The target was a BrnT family toxin from an unclassified Acidiphilium, possibly just one domain of it: MIFEWNEAKRERVLTERGIDFLDLAASLFDGRAVITMPSRRGDEERFITIGLIEGRSFALVWVRRDEAIRLITARRARDGEERTYRTVHG

The starting binder was a nanobody of 124 residues: EVQLVESGGGLVQPGGSLRLSCAASGRTDNIESMGWYRQAPGKGRELVAGIRVLTGSTGYADSVKGRFTISRDNAKNTLYLQMNSLRPEDTAVYYCAFLEVSPSATSGRAYLYWGQGTLVTVSS

Backbone model:
Amino acid sequence: MIFEWNEAKRERVLTERGIDFLDLAASLFDGRAVITMPSRRGDEERFITIGLIEGRSFALVWVRRDEAIRLITARRARDGEERTYRTVHG
Amino acid sequence: EVQLVESGGGLVQPGGSLRLSCAASGRTDNIESMGWYRQAPGKGRELVAGIRVLTGSTGYADSVKGRFTISRDNAKNTLYLQMNSLRPEDTAVYYCAFLEVSPSATSGRAYLYWGQGTLVTVSS
Repeated sequence: MIFEWNEAKRERVLTERGIDFLDLAASLFDGRAVITMPSRRGDEERFITIGLIEGRSFALVWVRRDEAIRLITARRARDGEERTYRTVHG
Repeated sequence: EVQLVESGGGLVQPGGSLRLSCAASGRTDNIESMGWYRQAPGKGRELVAGIRVLTGSTGYADSVKGRFTISRDNAKNTLYLQMNSLRPEDTAVYYCAFLEVSPSATSGRAYLYWGQGTLVTVSS
């Protein structure tokens, strides 16, 4: 599995939110139970993957690129996203 | 580029110990982090322990803290997991993973490599 990202964005998200979205992506795409939803904006289809890591829910925003997954940003999951996850995976 | 082979799994009694090894071959000079994951039957895969190469910082799942220790050798070609005070709930297939990060001025690229897994069974 191949990831790509903007370095300044990774550093900003880490500094501002305490989330390293590369580490998050490696964990969320490890085969654990997740949900993935399309996220609409303009001309590019993005995806949001929601998963649990040590009891905390996170959202990873990404796009598909040829052979790679381009990581855009990450945050804690919103209450509605966590509820959807729990409904699907218990 | 990187190939990972786990070993050291087996059958052990509760309270026993095992040491898992993950031998890496290929290019290992750009590895940013390494980790051990496990997947019990019918469950999702979970992170057990991780280590960041640059800082040496380690992290553990709450369920294994104080019992498991992640480490690597001086040559940095082998990752280890020392598992002590084993319990039946530790029964799982254990996988190692290496995260290779390619250098770039403005855009990063990373490759996540997985081993094939080694089975650990903790039973009387």

The site lay toward the target's N-terminus. It took in Met1, a strand from Ile2 to Asn6, helical residues Glu7, Ala8, Arg10, Leu22, Asp23 and Ala26, and loop residues Asp20, Asp30 and Gly31. Numbering runs sequentially along each chain and follows no antibody scheme. Nothing here was measured: the structures were predicted, and every effect on binding was a computational judgment of the modelled interface. Each design was made from the best one so far, the incumbent, and compared with it.

The first design changed Leu99 to Pro in the nanobody's CDR3. The starting nanobody could not be placed reliably on the target, so the leucine had no contacts to go by. The mutation was predicted to be harmful, and the placement remained uncertain. Proline removes a backbone NH and restricts the chain, which may have been awkward at the base of the loop.

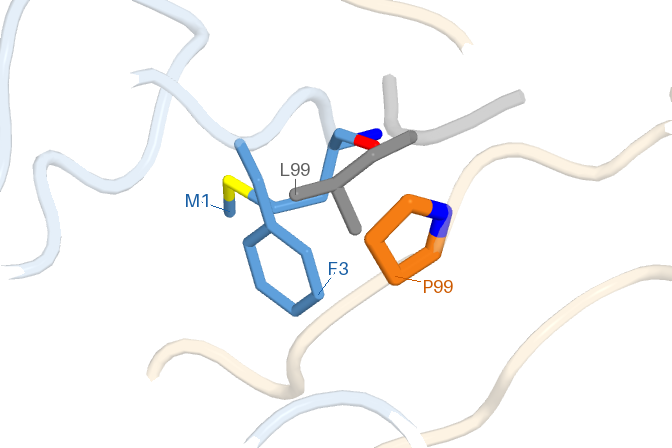
Leu99 to Pro near target Met1 and Phe3, with the old binder laid onto the new pose; in the close-ups the old side chain is gray, the new one orange and target residues blue. These views use one predicted model apiece and draw its polar contacts as dashes; the discussion ignores those that don't recur across predictions.

Design 2 reversed a charge in CDR3, Arg109 to Glu, again at a residue with no dependable contacts. The calculation disfavored it, and no clear pose emerged. One possibility is that an extra carboxylate was unwelcome at a site already rich in acidic residues.

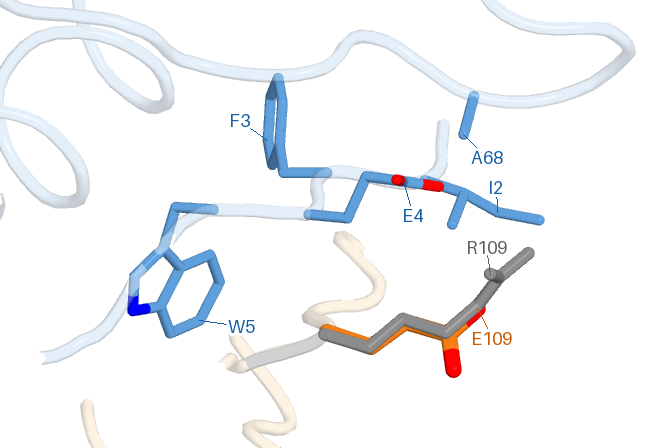
Arg109 to Glu, with target Ile2, Phe3, Glu4 and Trp5.

In CDR2, design 3 changed Arg52 to Lys, at another position whose partners were unknown. Predicted affinity rose, and this became the incumbent. The nanobody now had a credible pose, with Lys52 forming a salt bridge to target Asp23 while lying close to the like charge of target Arg10. Lysine's compact charged tip may have fitted between them more easily than a broad guanidinium group.

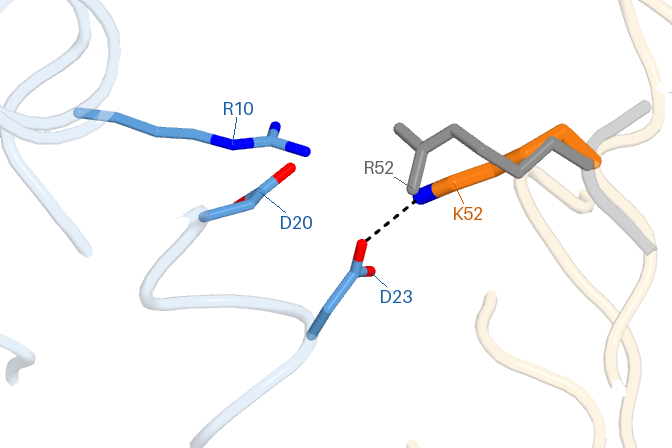
Arg52 to Lys, with target Arg10, Asp20 and Asp23.

Design 4 changed Glu32 to Tyr in CDR1. The glutamate had formed a salt bridge with target Arg10, though it also sat near the acidic Asp20 and Asp23. This was a poorer predicted binder, with no well-defined pose. In this background the salt bridge may have been worth more than relief from the neighboring negative charges.

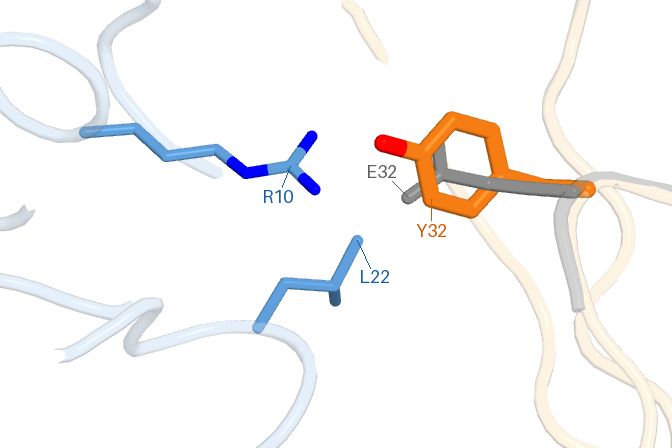
Glu32 to Tyr laid onto the earlier design's pose, with target Arg10 and Leu22.

Two CDR3 mutations came together in design 5, Leu99 to Tyr and Leu112 to Glu. Leu99 had rested against target Leu22, while Leu112 had made a backbone hydrogen bond with Met1 and lain against Phe3 and Ala26. Predicted affinity fell sharply, and the pose became unreliable. A charge on that nonpolar patch could have been costly, as could extra bulk beside Leu22, but the two effects could not be separated.

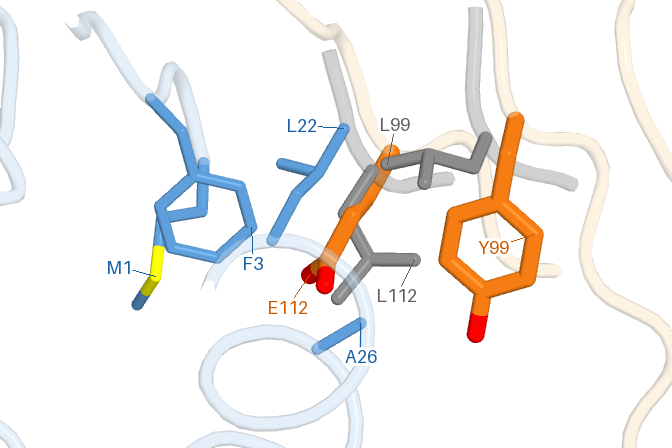
Leu99 to Tyr and Leu112 to Glu, with target Met1, Phe3, Leu22 and Ala26.

Design 6 changed Gly108 to Asn, where the glycine's main chain had been hydrogen-bonded to that of target Trp5. It was expected to be a weaker binder and could not be docked with confidence. The close approach of the backbones may have depended on glycine's small size or conformational freedom.

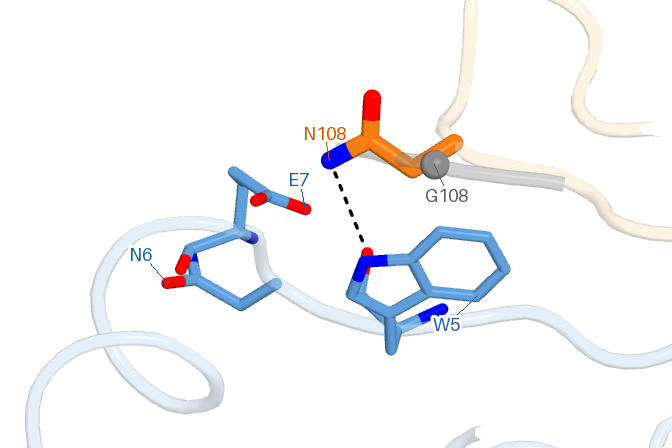
Gly108 to Asn, with target Trp5, Asn6 and Glu7.

Design 7 carried Leu112 to Tyr alone, replacing the residue that bonded to the target's Met1 backbone and touched Phe3 and Ala26. The calculation strongly disfavored it and gave no trustworthy pose. With the loop arranged as it then was, there may have been too little room for the ring.

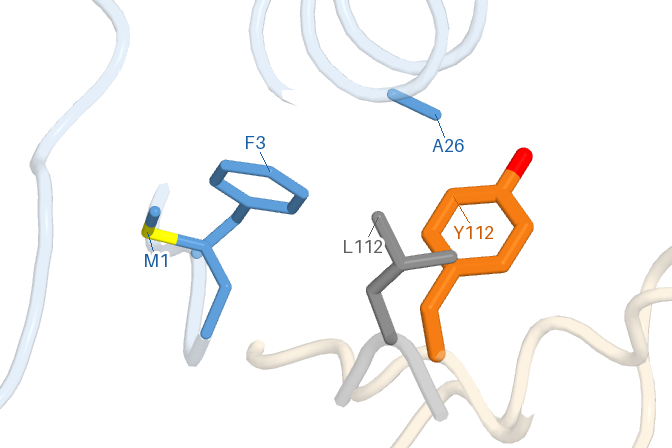
Leu112 to Tyr, with target Met1, Phe3 and Ala26.

Design 8 combined Leu99 to Glu with Gly108 to Arg, altering the contact with target Leu22 and the residue paired with Trp5. The result was a much poorer predicted binder whose placement was uncertain. Either the charge beside Leu22 or the long side chain in place of glycine could have been responsible.

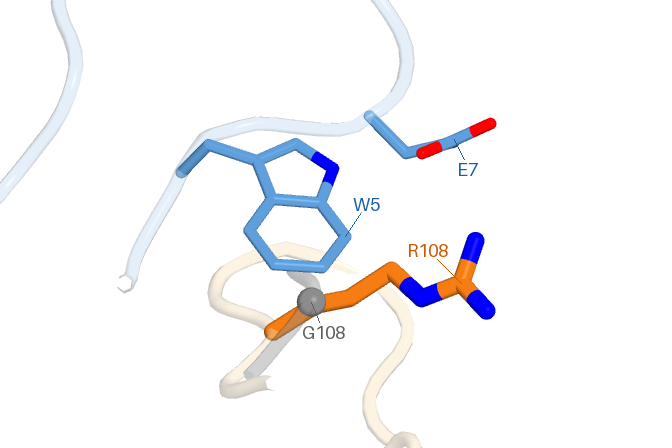
Gly108 to Arg, with target Trp5 and Glu7.

Ser107 to Arg and Arg109 to His made up design 9. Ser107 had only brushed target Trp5, Asn6 and Glu7, whereas Arg109 had lain against Ile2 and Glu67 and formed salt bridges with Glu4 and Glu67. Together the mutations were predicted to be very harmful, and the pose was no longer credible. Histidine would be a short, mostly neutral substitute for arginine, but crowding at 107 was also possible.

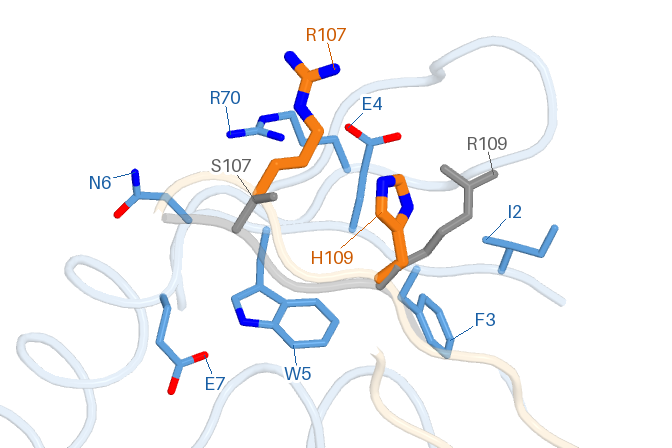
Ser107 to Arg and Arg109 to His, with target Ile2 through Glu7 and Arg70.

Design 10 paired Pro103 to Ile with Tyr111 to Glu, both in CDR3. The proline had grazed target Glu7, and the tyrosine had leaned on Ile2. The calculation favored the pair, and both were carried forward alongside Lys52. Ile103 now packed against Glu7 and Glu111 kept the Ile2 contact, although the nanobody's Arg109 lost its salt bridge to Glu4 and its hold on Glu67. Better packing or a less constrained loop might have accounted for the gain, but neither mutation could be credited alone.

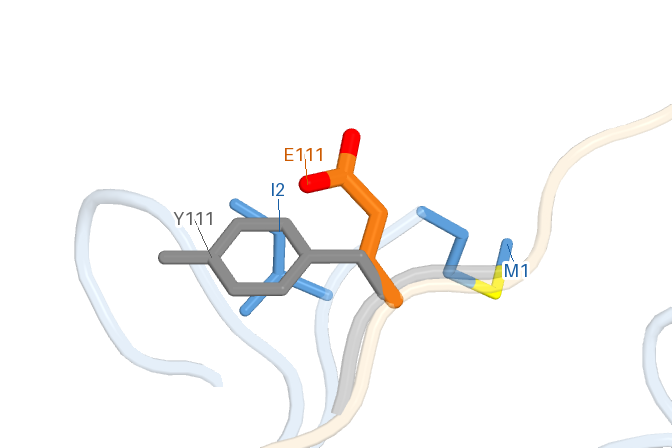
Tyr111 to Glu, with target Met1 and Ile2.

Design 11 changed Glu111 to Gln, removing the charge from a side chain that lay against target Ile2. This was predicted to be harmless but no help, so the incumbent kept Glu111. Glutamine made the same contact, suggesting that the shared aliphatic stem mattered more than the charge.

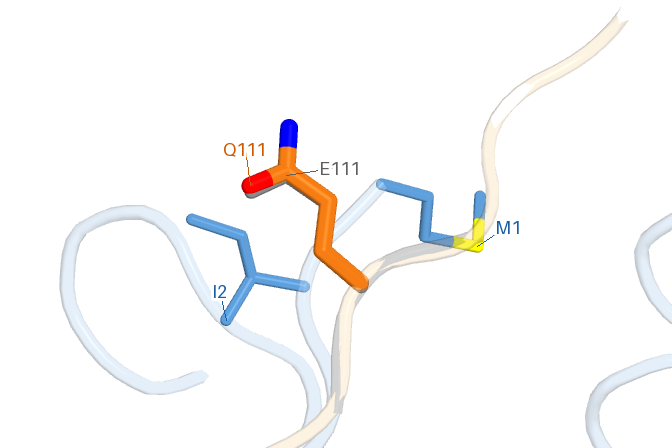
Glu111 to Gln, with target Met1 and Ile2.

Design 12 tried Leu112 to Tyr in the new background, where the leucine still had its backbone bond to target Met1 and touched Ala26. Predicted affinity rose sharply, and the design became the incumbent. Tyr112 itself made only glancing contact with Met1, Phe3 and Ala26. Elsewhere, the nanobody's framework Leu47 took over from its Arg45 at target Asp30, packing against it and forming a backbone hydrogen bond, while Leu99 came away from Leu22.

The tyrosine's own contacts did not explain so large a gain, which may have come from this reseating. Since design 7 differed only at 103 and 111, one or both of those mutations had presumably let the interface accommodate the ring.

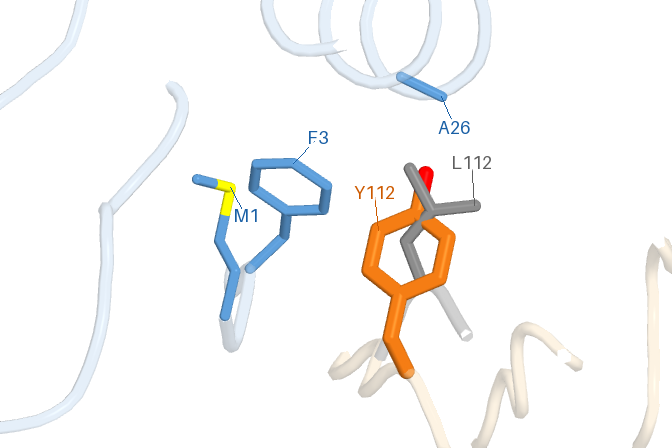
Leu112 to Tyr, with target Met1, Phe3 and Ala26.

Design 13 changed Arg109 to Leu and Ala110 to Ile. Arg109 had been resting on target Ile2, while Ala110 made a backbone hydrogen bond with Phe3 and tucked against Phe3 and Trp5. This was expected to be a far weaker binder, and it lacked a dependable pose. A branched side chain may have been too large beside those aromatic rings, though the loss of arginine could also have contributed.

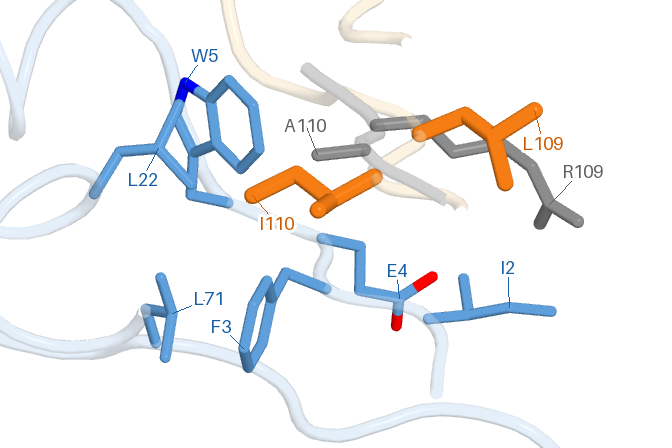
Arg109 to Leu and Ala110 to Ile laid onto the earlier design's pose, with target Ile2 through Trp5, Leu22 and Leu71.

Design 14 returned to Glu32 to Tyr, with the glutamate still bridging to target Arg10 and still close to Asp23. It was a better predicted binder and took over as the incumbent. Tyr32 packed against Leu22 and Asp23 and hydrogen-bonded to Asp23. The nanobody's Tyr112 also settled against Phe3, while its Tyr37 lost contact with Asp30. Trading a repulsion for a hydrogen bond and some packing seemed to outweigh the salt bridge here, unlike in design 4, perhaps because the intervening CDR3 mutations had positioned CDR1 differently.

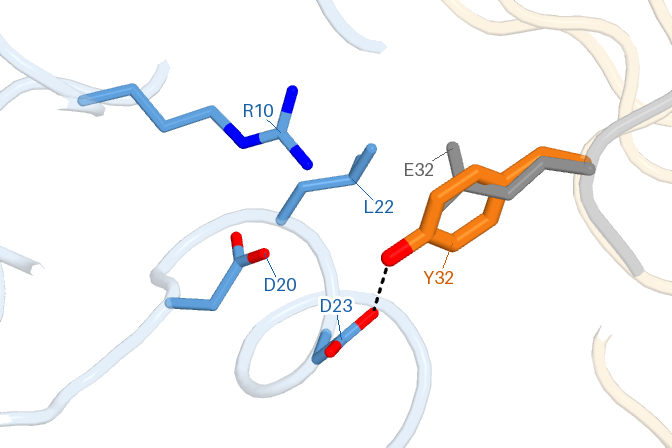
Glu32 to Tyr, with target Arg10, Asp20, Leu22 and Asp23.

Design 15 changed Ala110 to Thr, at the residue that paired with the target's Phe3 backbone and nestled against Phe3 and Trp5. Predicted affinity fell steeply. Yet threonine kept those contacts and added a hydrogen bond to the Phe3 backbone, and the nanobody's Arg109 regained its salt bridge with Glu4. The losses were next door, where Glu111 left Ile2 and Tyr112 left Phe3. Even this modest branch probably displaced the adjoining chain, at a cost the new polar contacts could not repay.

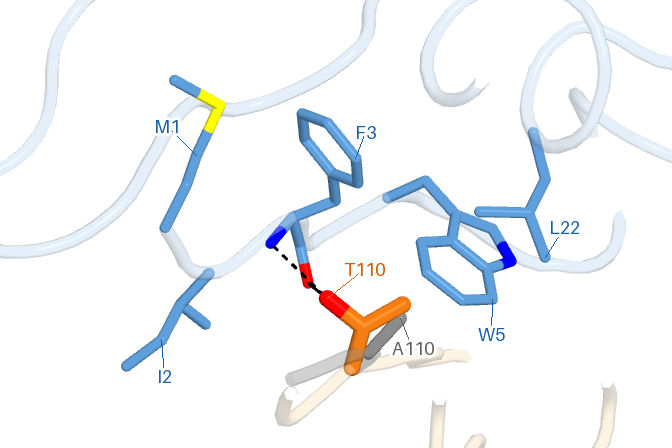
Ala110 to Thr, with target Met1, Ile2, Phe3, Trp5 and Leu22.

Design 16 combined Tyr32 to Phe with Ala110 to Pro. The tyrosine had contacted target Leu22 and hydrogen-bonded to Asp23, and the alanine had held Phe3 and Trp5. The pair was heavily disfavored by the calculation, and no reliable pose remained. Phenylalanine lacks the hydroxyl and proline the backbone NH, so either could have broken a useful hydrogen bond.

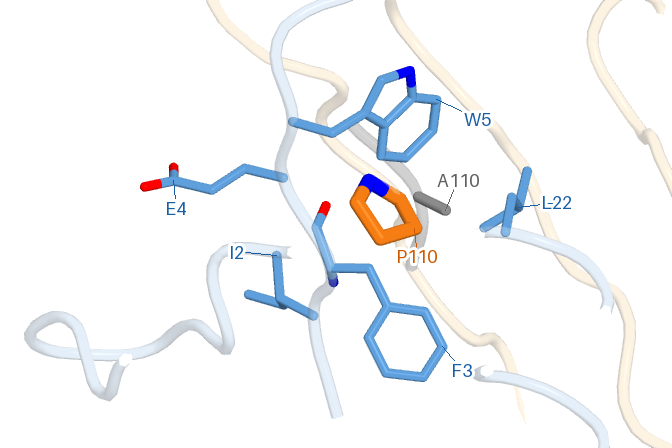
Ala110 to Pro laid onto the earlier design's pose, with target Ile2 through Trp5 and Leu22.

Design 17 changed Gly108 to Phe, at the backbone link to target Trp5. It was expected to bind far more weakly, and the pose shifted. Phe108 packed against Phe3, Trp5 and Leu22, but its backbone now bonded to Phe3 instead of Trp5. The nanobody's Tyr37 engaged Asp30 and its Ile103 reached Leu22, while Leu47 lost Asp30 and Val101 lost Trp5. The loop had apparently slipped out of register, consistent with the asparagine and arginine designs in suggesting that the original pairing suited glycine.

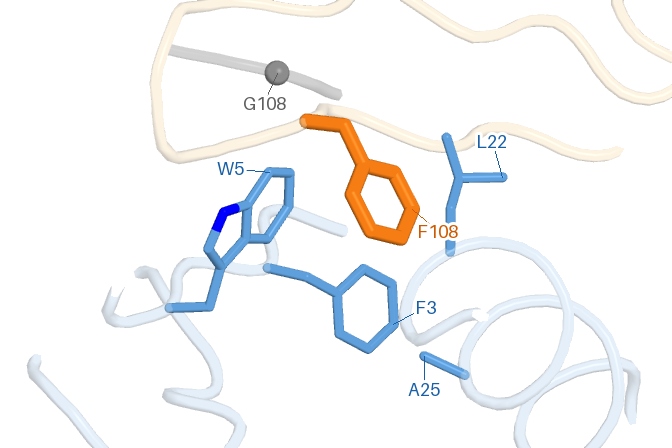
Gly108 to Phe, with the old binder laid onto the new pose, showing target Phe3, Trp5, Leu22 and Ala25.

The best overall was design 14, carrying Glu32 to Tyr, Arg52 to Lys, Pro103 to Ile, Tyr111 to Glu and Leu112 to Tyr. It had a confidently modelled interface and was a far better predicted binder than the start. Its sequence was: EVQLVESGGGLVQPGGSLRLSCAASGRTDNIYSMGWYRQAPGKGRELVAGIKVLTGSTGYADSVKGRFTISRDNAKNTLYLQMNSLRPEDTAVYYCAFLEVSISATSGRAEYYWGQGTLVTVSS

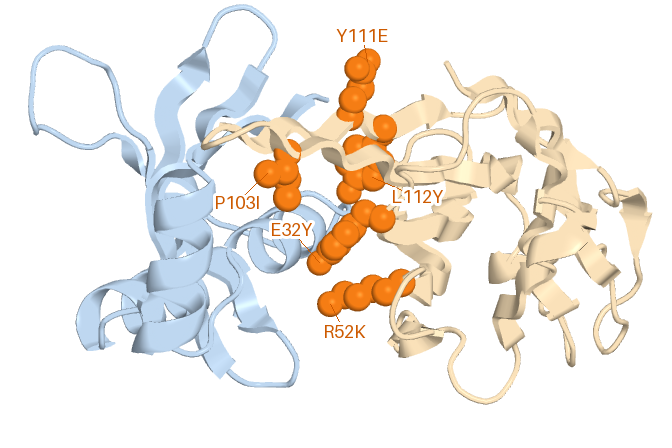
The whole final complex, with the target pale blue, the binder pale orange and side chains that differ from the start as orange spheres.

For this target, the predictions favored a CDR3 running along the N-terminal strand, with backbone hydrogen bonds from binder Thr106 to Glu7, Gly108 to Trp5 and Ala110 to Phe3. That pairing did best with glycine at 108 and alanine at 110. Around it, binder Val101 and Ile103 supplied aliphatic packing on Trp5 and Glu7, and Tyr112 an aromatic ring against Phe3. Target Ile2 was covered by the long side chains of Arg109 and Glu111, with glutamine serving equally well at 111. Away from the strand, the calculation favored lysine at 52 and a hydrogen-bonding tyrosine at 32 to meet target Asp23 and Leu22, while framework Leu47 held Asp30.

The predictions argued against larger side chains at 108 and 110, even ones that added contacts. No design that replaced Leu99 or Arg109 was favored either, though most of those carried a second mutation. The tyrosines at 112 and 32 were predicted to help only after other CDR3 mutations were in place, so a mutation disfavored in one background could be worth revisiting once the interface had changed.